# Recognition of a bacterial acyltransferase by a nanobody

The target was 1-acyl-sn-glycerol-3-phosphate acyltransferase from an Actinomycetes bacterium: MIPLYEVLERTRFRALLTRLYRVQVEGAENIPDTGPAVLVANHESLIDPWILALATRRHIRYMAKSEFFANPVLRLVMNLFGTFPVERGGGGAAALGRGGELLAAGEILGVFPQGTCLPFRDRPWHRGAARLALATGAPLLPVCIVGTERALRPHRPKLGRPRIRILVSRPIEVARTRPTVAAARALTRRLEEAIAELRRPYGPPAHAWID

The starting binder was a nanobody (VHH): QVQLVESGGGLVQAGGSLRLSCAASGRTSSIYWMGWYRQAPGKQRELVAAIYDEGRTNYGDFVKGRFTISRGNAKNTVYLQMNSLSVEDTAVYYCAADSDDDDGLGLDPLDEYAYWGQGTQVTVSS

Here is the predicted structure of the unmutated complex.
């Protein structure tokens, strides 16, 4: 009952979001039909996890702070989108372990390596997605999300209805190895470059909350 | 969890120099990077300089080699050496730090921003 119910709810929610934001998806065929993958996306809006989920019929799993699961309403919403609680701390050791378990089970993990959706340019990306791919051998899929910075804004409750594009790049295949600092940094730069190339025709994101 | 205290601001003549300091206290072990932002009246807050836990630095385009960020021995303190100051550098300078308890793997919409200090005023007179 739960898997069937989740599919029905996600399908109705998917149609609503797609119509609301006139979502256009390119490169969805690059997402594998089966097996593990790490979808790595830029983060410009609070809605980005829900928008990224529109790129595939497969259930994308997200990790989130365990505090969000204490509230019953938030817990229901998080569970509907496949979000999984994780304890913070230890330089990401707990999250890396949980992510590894999800990938070993053949699931798709969604990661936003910017860490926040604040509109500060030239922020370096966190290396967790790269560390996870190196430790597990799961492929990395760079995904560029365009337009969400004009939708739900942090610290600004007004909603916009921009046209949103989801651009999925070809997979970066990763050989399983010890995730050294140097290897994780290099792979993270490849992810940044791949997403920047996808975004090039559409320009940089607008700053949505400082003005 | 993390508190940032800036010092070293003040009034300086154009062409002069200032050195800003920022000290972090509290749960500093999770700090991923520290840095400086500035905001002039009526303008957007913009990156001045950042330094990461591995020592890499990043500078705003307007810096043009005039400013240097560095880290103290204990890694809880960062410095911003500002040389060749001009009137356009007049602003409130904020220390900022970002924590990374999950190395960017988890969603945290309530922790959408860096920790910020109260700011220190830098005024450059012509």
């Amino acid at each position: 009952m739960i898997p069937l119910y989740e599919v029905l709810e996600r399908t109705r929610f998917r149609a609503l979001l797609t119509r609301l934001y006139r979502v256009q998806v390119e490169g969805a065929e690059n997402i594998p039909d089966t097996g593990p993958a790490v979808l790595v996306a830029n983060h410009e809006s609070l809605i980005d996890p829900w928008i990224l989920a529109l790129a595939t019929r497969r259930h994308i799993r997200y990790m989130a702070k365990s505090e969000f699961f204490a509230n019953p309403v938030l817990r229901l919403v998080m569970n509907l989108f496949g979000t999984f609680p994780v304890e913070r701390g230890g330089g990401g050791a707990a999250a890396l372990g949980r992510g590894g378990e999800l990938l070993a089970a053949g699931e798709i993990l969604g990661v936003f390596p910017q860490g926040t959706c604040l509109p500060f340019r030239d922020r370096p990306w966190h290396r967790g997605a790269a560390r996870l791919a190196l430790a597990t051998g799961a492929p990395l899929l760079p995904v560029c999300i365009v337009g969400t910075e004009r939708a739900l804004r942090p610290h600004r409750p007004k909603l916009g209805r921009p046209r949103i594009r989801i651009l999925v790049s070809r997979p970066i295949e990763v050989a399983r190895t010890r995730p050294t600092v140097a290897a994780a940094r290099a792979l993270t730069r490849r992810l940044e470059e791949a997403i920047a190339e996808l975004r090039r025709p559409y320009g940089p994101p607008a700053h949505a909350w400082i003005d | 969890q993390v508190q940032l205290v800036e010092s070293g601001g003040g009034l300086v003549q154009a062409g002069g120099s200032l050195r800003l300091s920022c000290a972090a206290s509290g749960r500093t072990s999770s700090i991923y990077w520290m840095g400086w932002y500035r905001q002039a009246p009526g303008k957007q807050r913009e990156l001045v300089a950042a330094i990461y836990d591995e020592g890499r630095t990043n500078y705003g385009d307007f810096v043009k080699g005039r400013f240097t960020i560095s880290r103290g021995n204990a890694k809880n303190t960062v410095y911003l050496q500002m040389n060749s100051l001009s009137v356009e550098d007049t602003a409130v300078y904020y220390c900022a730090a970002d924590s990374d308890d999950d190395d960017g793997l988890g969603l945290d919409p309530l922790d959408e921003y860096a920790y910020w200090g109260q700011g220190t005023q830098v005024t450059v007179s012509s």

The site was formed from target loops, helices and strands, and mixed nonpolar, polar and charged residues. Numbering runs sequentially along each chain, without an antibody scheme. Every structure and effect described here was computed, and none was measured. Each candidate was compared with the template, the best design up to that point.

## The binder loops CDR3 and CDR2

The first candidate, p.Asp100Ser/p.Gly104Ala, was predicted to be damaging. It removed a charge from CDR3 and replaced a flexible glycine. Neither it nor the starting nanobody could be placed reliably on the target, so no contact explained the result.

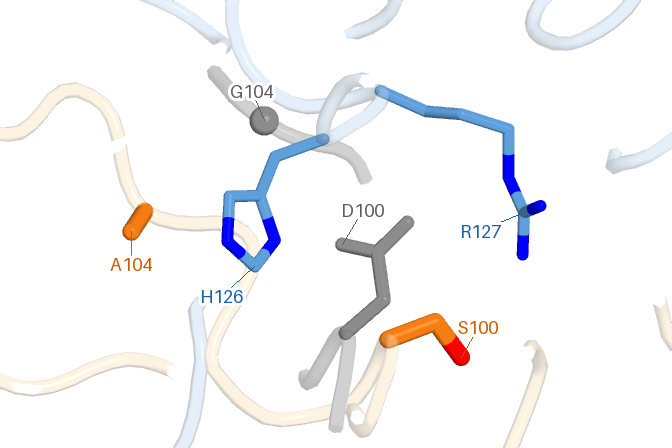
Mutations p.Asp100Ser/p.Gly104Ala near target His126 and Arg127, with the old binder laid onto the new pose, old side chains gray, new ones orange and target residues blue. Dashes in these pictures mark polar contacts in a single prediction; the text goes by what most predictions agree on, which may be fewer bonds.

The pair p.Asp101Trp/p.Gly106Ile was predicted to be tolerated, with about the same standing as the template. It added hydrophobic bulk to CDR3, but the binding geometry stayed uncertain and the mutations were not kept.

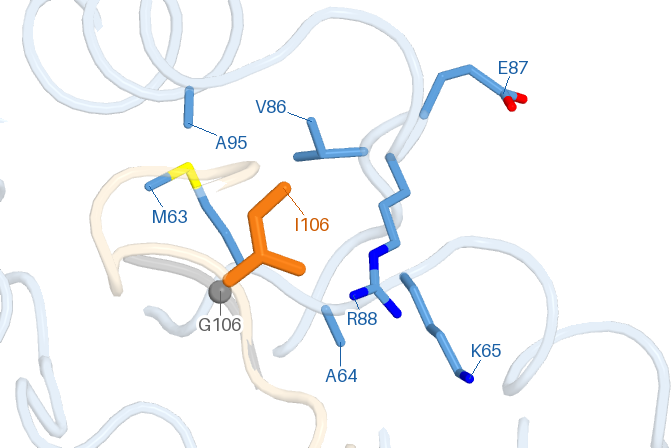
Mutation p.Gly106Ile with target Met63, Ala64, Lys65, Arg88 and Ala95.

Predicted affinity was essentially unchanged by p.Leu107Trp. Whereas the leucine had no dependable placement, the indole hydrogen-bonded to target His43 and lay against Pro49, Ala64, Met78 and Phe112, while its backbone paired with those of target Met63 and Lys65. These plausible contacts brought no overall advantage, and leucine was retained.

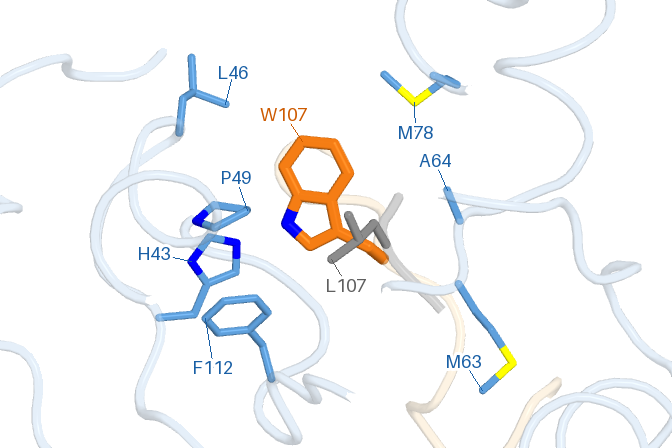
Mutation p.Leu107Trp among target His43, Pro49, Met63, Met78 and Phe112.

With p.Asp103Pro/p.Leu105Phe/p.Asp111Glu, predicted binding was weaker. The mutations restricted the CDR3 backbone, enlarged a hydrophobic side chain and lengthened an acidic one. Without a trustworthy model of the complex, their effects could not be traced.

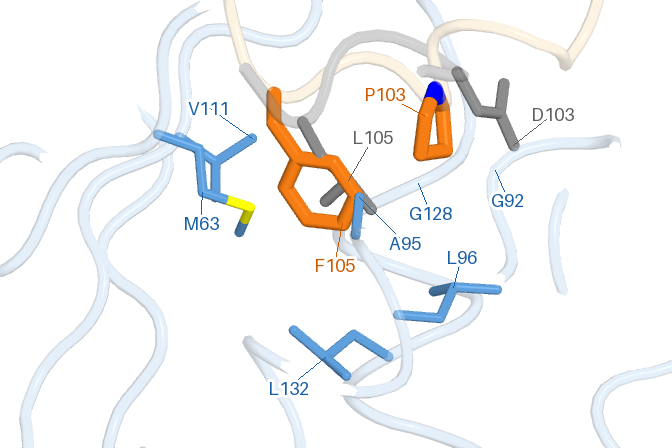
Mutations p.Asp103Pro/p.Leu105Phe with target Met63, Leu96, Val111, Gly128 and Leu132.

Candidate p.Asp100Tyr/p.Tyr113Leu was predicted to diminish binding. One end of CDR3 gained an aromatic ring and the other lost one, while the nanobody's position remained unresolved.

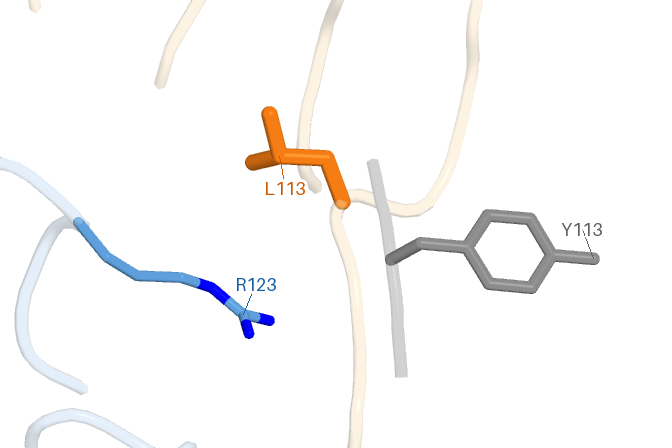
Mutation p.Tyr113Leu near target Arg123, with the old binder laid onto the new pose.

For the CDR2 charge reversal p.Glu54Arg, predicted affinity was lower. A positive charge may have been unsuited to a site rich in arginines, although no reliable contacts supported that inference. The starting nanobody remained the template.

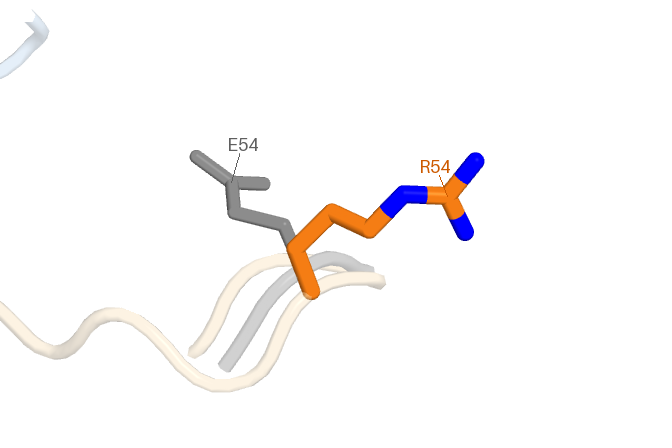
Mutation p.Glu54Arg, with the old binder laid onto the new pose and no target residue close enough to draw.

## The middle of CDR3 and its flanks

With p.Asp103Gln/p.Gly106Glu, predicted affinity rose sharply, and this candidate became the template. A defined complex replaced the uncertain one. Binder Gln103 rested against target Gly92 and Leu96, hydrogen-bonded to Arg131 and paired its backbone with that of Gly128. Binder Glu106 lay along target Met63, Ala64, Lys65, Gly89 and Ala95 and hydrogen-bonded to the backbone of Gly90 and Gly91.

Glycine-rich loops often expose amide groups that can cradle a carboxylate, an interaction unavailable to the original binder Gly106. This may have anchored CDR3, but the two mutations arrived together and shared the credit.

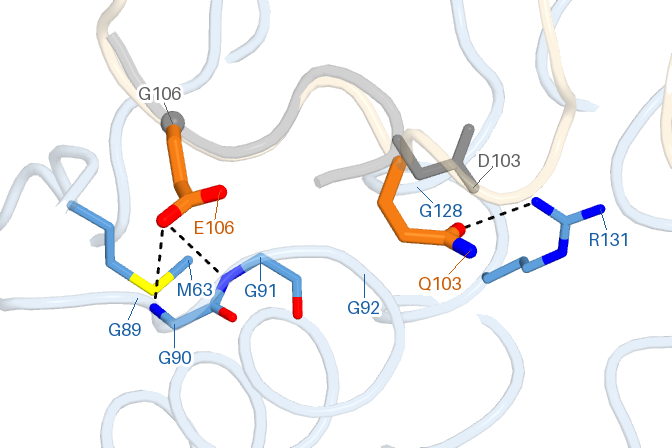
Mutations p.Asp103Gln/p.Gly106Glu with target Met63, Gly89 to Gly92, Gly128 and Arg131.

The combination p.Pro109Leu/p.Tyr113Gln was predicted to be damaging. Binder Pro109 had sat against target Leu46 and Phe68, its backbone hydrogen-bonded to Thr116 and Cys117; leucine met target Met78 instead. Binder Tyr113 had covered target Gly115 and Thr116, whereas glutamine only grazed Gly115. The nanobody shifted, and its Asp100 lost a salt bridge to target Arg131. Either ring may have helped hold the loop in register.

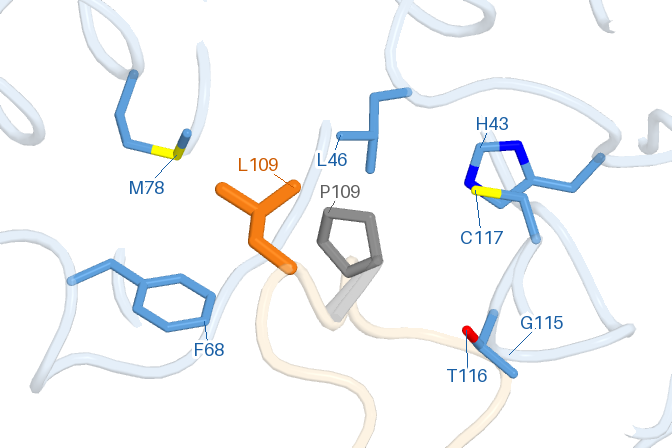
Mutation p.Pro109Leu with target Leu46, Phe68, Met78, Thr116 and Cys117.

Predicted binding was weaker for p.Arg56His/p.Thr57Asn/p.Leu107Ile. Histidine ended the close approach of like charges between binder Arg56 and target Arg189, and binder position 57 made no lasting contact in either form. Binder Ile107 kept the backbone pairing with target Met63 but exchanged Ala64 and Phe68 for Met78. The nanobody moved, and its Asp53 lost salt bridges to target Arg127 and Arg185, so any relief from repulsion was apparently outweighed.

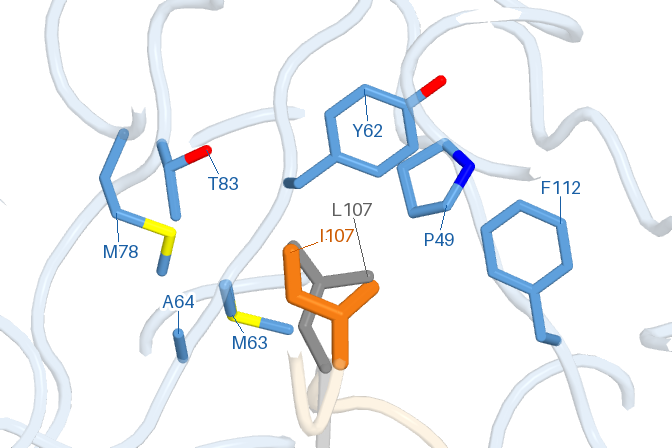
Mutation p.Leu107Ile among target Pro49, Tyr62, Met63, Met78 and Phe112.

Candidate p.Asn58Ser/p.Gln103Asp/p.Pro109Leu had lower predicted affinity. Binder Ser58 merely brushed target Asp122. Binder Asp103 formed a salt bridge with target Arg131 but gave up the glutamine's packing against Gly92 and Leu96. Binder Asp100 lost its own bridge to that arginine, suggesting competition between the acids. Binder Leu109 retained hydrophobic contacts but lacked the proline's backbone hydrogen bonds to target Thr116 and Cys117.

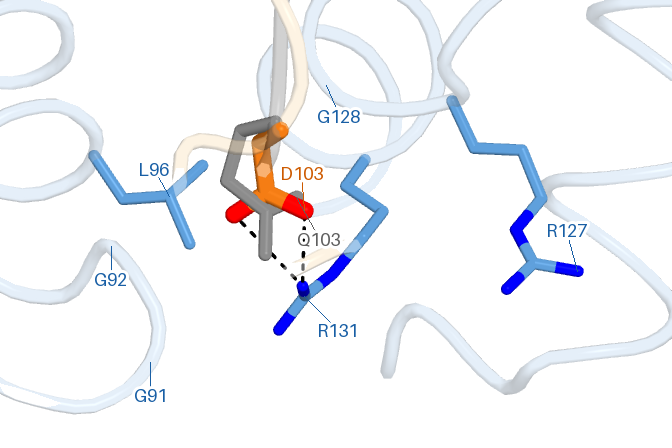
Mutation p.Gln103Asp with target Gly92, Leu96, Gly128 and Arg131.

With p.Asp100Gln/p.Pro109Tyr/p.Tyr113Glu, predicted affinity fell steeply. Neutralizing binder Asp100 removed its salt bridges to target Arg127 and Arg131. Binder Tyr109 reached target His43 but lost the backbone bonds to Thr116 and Cys117, and binder Glu113 traded the tyrosine's packing for a salt bridge with target Arg88. The new ion pair evidently did not compensate for losses on both flanks of the loop.

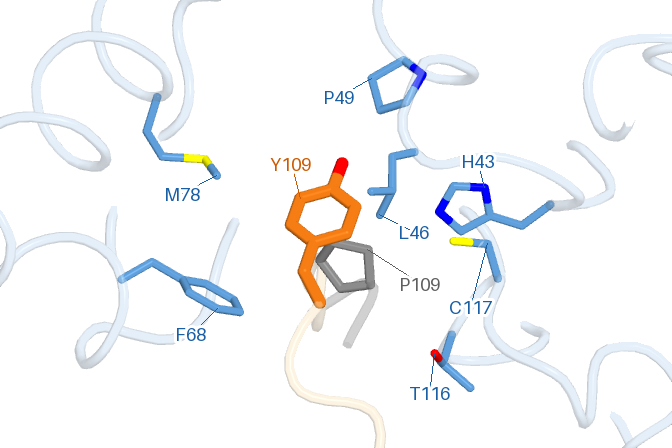
Mutation p.Pro109Tyr with target His43, Leu46, Phe68, Thr116 and Cys117.

## The pocket around binder position 107

The single mutation p.Leu107Lys was predicted to be severely damaging. Leucine had nestled among target Pro49, Tyr62, Ala64, Phe68 and Phe112; with lysine, the complex could no longer be modelled with confidence. The likely cause was the cost of stripping water from a charged amine to bury it in a largely nonpolar pocket.

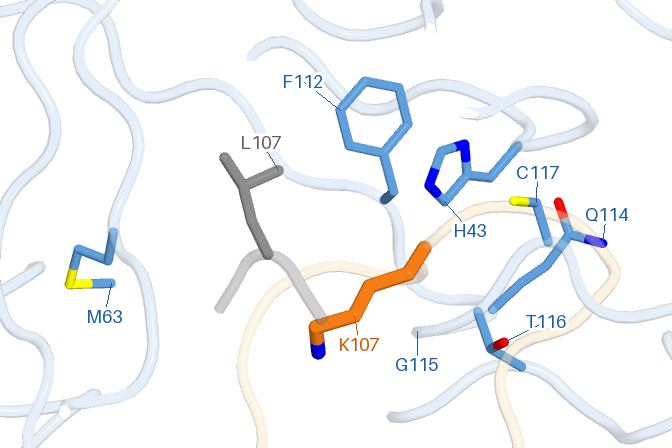
Mutation p.Leu107Lys laid onto the template's pose, near target His43, Met63, Phe112 and Gln114.

Tried on this template, p.Leu107Trp was predicted to diminish binding. The indole kept target Pro49, Phe68 and Phe112 as neighbours and gained Trp50 and a hydrogen bond to His43, but lost the leucine's contacts with Tyr62 and Ala64. That exchange did not clearly explain the outcome. Since the same mutation had been tolerated in the starting nanobody, its bulk may have mattered more once the surrounding loop was seated.

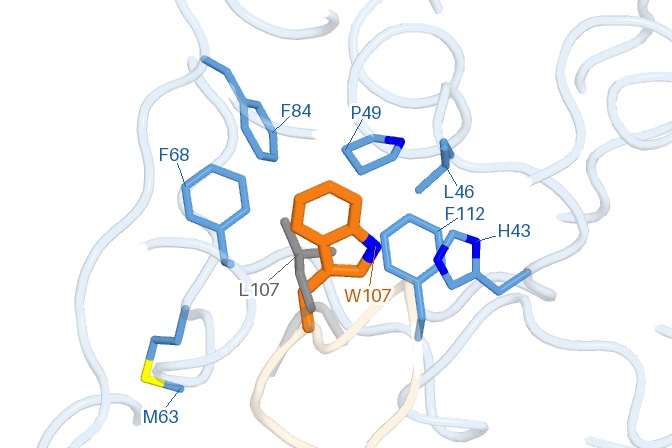
Mutation p.Leu107Trp among target His43, Pro49, Met63, Phe68 and Phe112.

## The arginine-rich rim and the adjoining CDR3 contacts

Candidate p.Tyr32Met/p.Glu54Asp/p.Glu112Asp was predicted to be advantageous and became the template. In CDR1, Tyr32 had touched target Pro124 and His126, and the more flexible methionine extended this to Trp125 and Arg127. The shorter acid at binder position 54 switched its salt bridge from target Arg185 to Arg189. Binder Asp112 lost contact with target Leu118, kept Phe120 and gained a hydrogen bond from its backbone to Arg123. Binder Ser99 and Asp100 also acquired hydrogen bonds to this target loop. A closer fit along the rim was a plausible cause, though no mutation was tested alone.

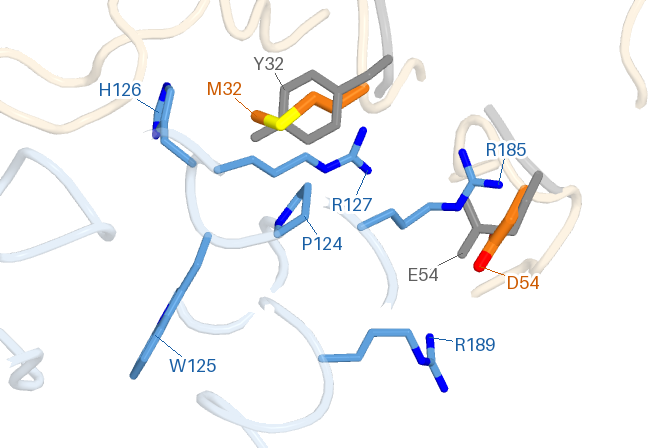
Mutations p.Tyr32Met/p.Glu54Asp with target Pro124 to Arg127, Arg185 and Arg189.

At the base of CDR3, p.Asp98Ile was predicted to boost binding and was carried into the template. The aspartate had formed a salt bridge with target Arg123; isoleucine instead packed against that arginine and Pro124. Nearby, binder Asp100 gained a salt bridge to target Arg127 while losing a hydrogen bond to its backbone, and binder Asp102 replaced Ser99 in bonding to target His126. A proline ring and an arginine's aliphatic stem offer nonpolar surface, and covering it was perhaps worth more than the original ion pair.

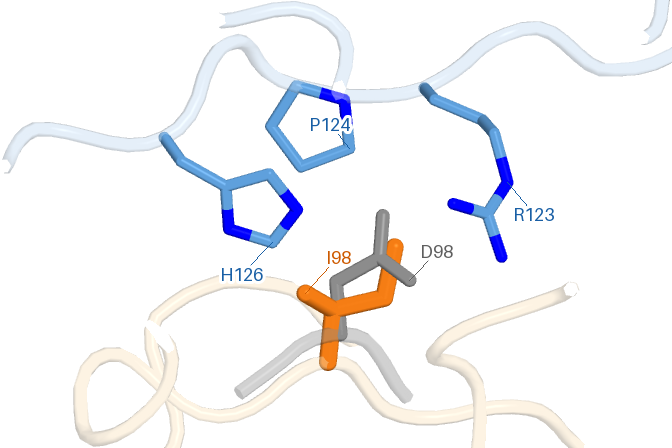
Mutation p.Asp98Ile with target Arg123, Pro124 and His126.

Predicted binding was much weaker for p.Met32Tyr/p.Glu106Gly/p.Pro109Tyr. Binder Tyr32 exchanged contact with target His126 for a hydrogen bond to the Trp125 backbone, and binder Tyr109 this time preserved the bonds to target Thr116 and Cys117. Binder Gly106 scarcely reached target Met63, forfeiting the glutamate's packing and its hydrogen bonds to Gly90 and Gly91. That was the most conspicuous loss and fitted an anchoring role for the glutamate, although the other mutations could have contributed.

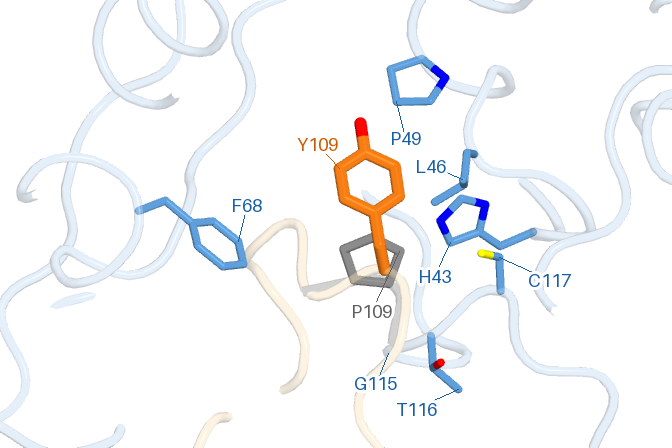
Mutation p.Pro109Tyr with target His43, Leu46, Pro49, Thr116 and Cys117.

With p.Asp100Glu, predicted affinity fell. Glutamate made the same salt bridges to target Arg127 and Arg131 as aspartate. Elsewhere, binder Gln103 lost packing against target Gly128, and binder Glu106 gained a hydrogen bond to the target Gly89 backbone. These small changes offered no clear explanation, though a longer side chain may cost more to immobilize.

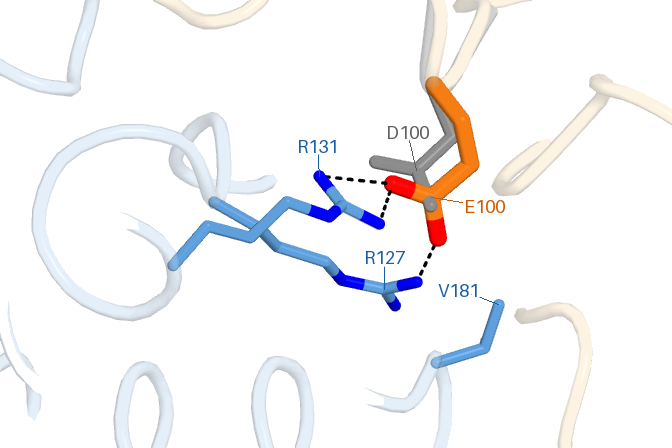
Mutation p.Asp100Glu with target Arg127, Arg131 and Val181.

## The interface as a whole

The best design carried p.Tyr32Met/p.Glu54Asp/p.Asp98Ile/p.Asp103Gln/p.Gly106Glu/p.Glu112Asp. Its interface was modelled with confidence, and its predicted binding was far stronger than that of the starting nanobody.

Its sequence was: QVQLVESGGGLVQAGGSLRLSCAASGRTSSIMWMGWYRQAPGKQRELVAAIYDDGRTNYGDFVKGRFTISRGNAKNTVYLQMNSLSVEDTAVYYCAAISDDDQGLELDPLDDYAYWGQGTQVTVSS

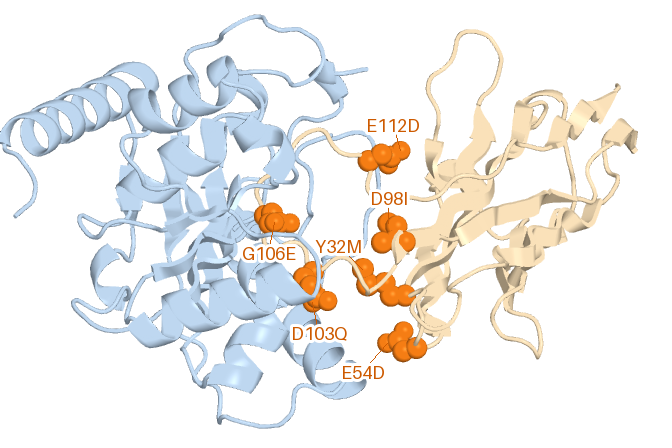
The whole final complex, with the target pale blue, the binder pale orange and side chains that differ from the start as orange spheres.

The predictions favored a CDR3 that combined hydrophobic packing with hydrogen bonds to the target's backbone. Binder Leu107 occupied the pocket at target Pro49, Tyr62 and Phe112, binder Leu105 lay among target Met63, Leu96, Val111 and Leu132, and binder Pro109 met target Leu46 and Phe68. Long polar side chains were favored together at binder positions 103 and 106, with glutamine facing target Arg131 and glutamate facing the glycine-rich loop. Binder Tyr113 supplied a ring against target Gly115 and His126.

Around this core, the predictions favored acids opposite the target's basic residues: binder Asp100 against target Arg127 and Arg131, binder Asp53 and Asp54 against target Arg185, binder Asp108 and Asp111 against target Lys65, and binder Asp112 against target Arg123. Beside target Pro124 they favored nonpolar cover, from binder Ile98 and, less certainly, Met32.

They argued against a buried charge at binder position 107, tryptophan there once the loop was seated, a longer acid at 100 and arginine at 54. Every candidate that replaced binder Pro109, Tyr113 or Glu106 also had lower predicted affinity, although each carried other mutations. An added salt bridge or hydrogen bond was not, by itself, enough to raise predicted affinity.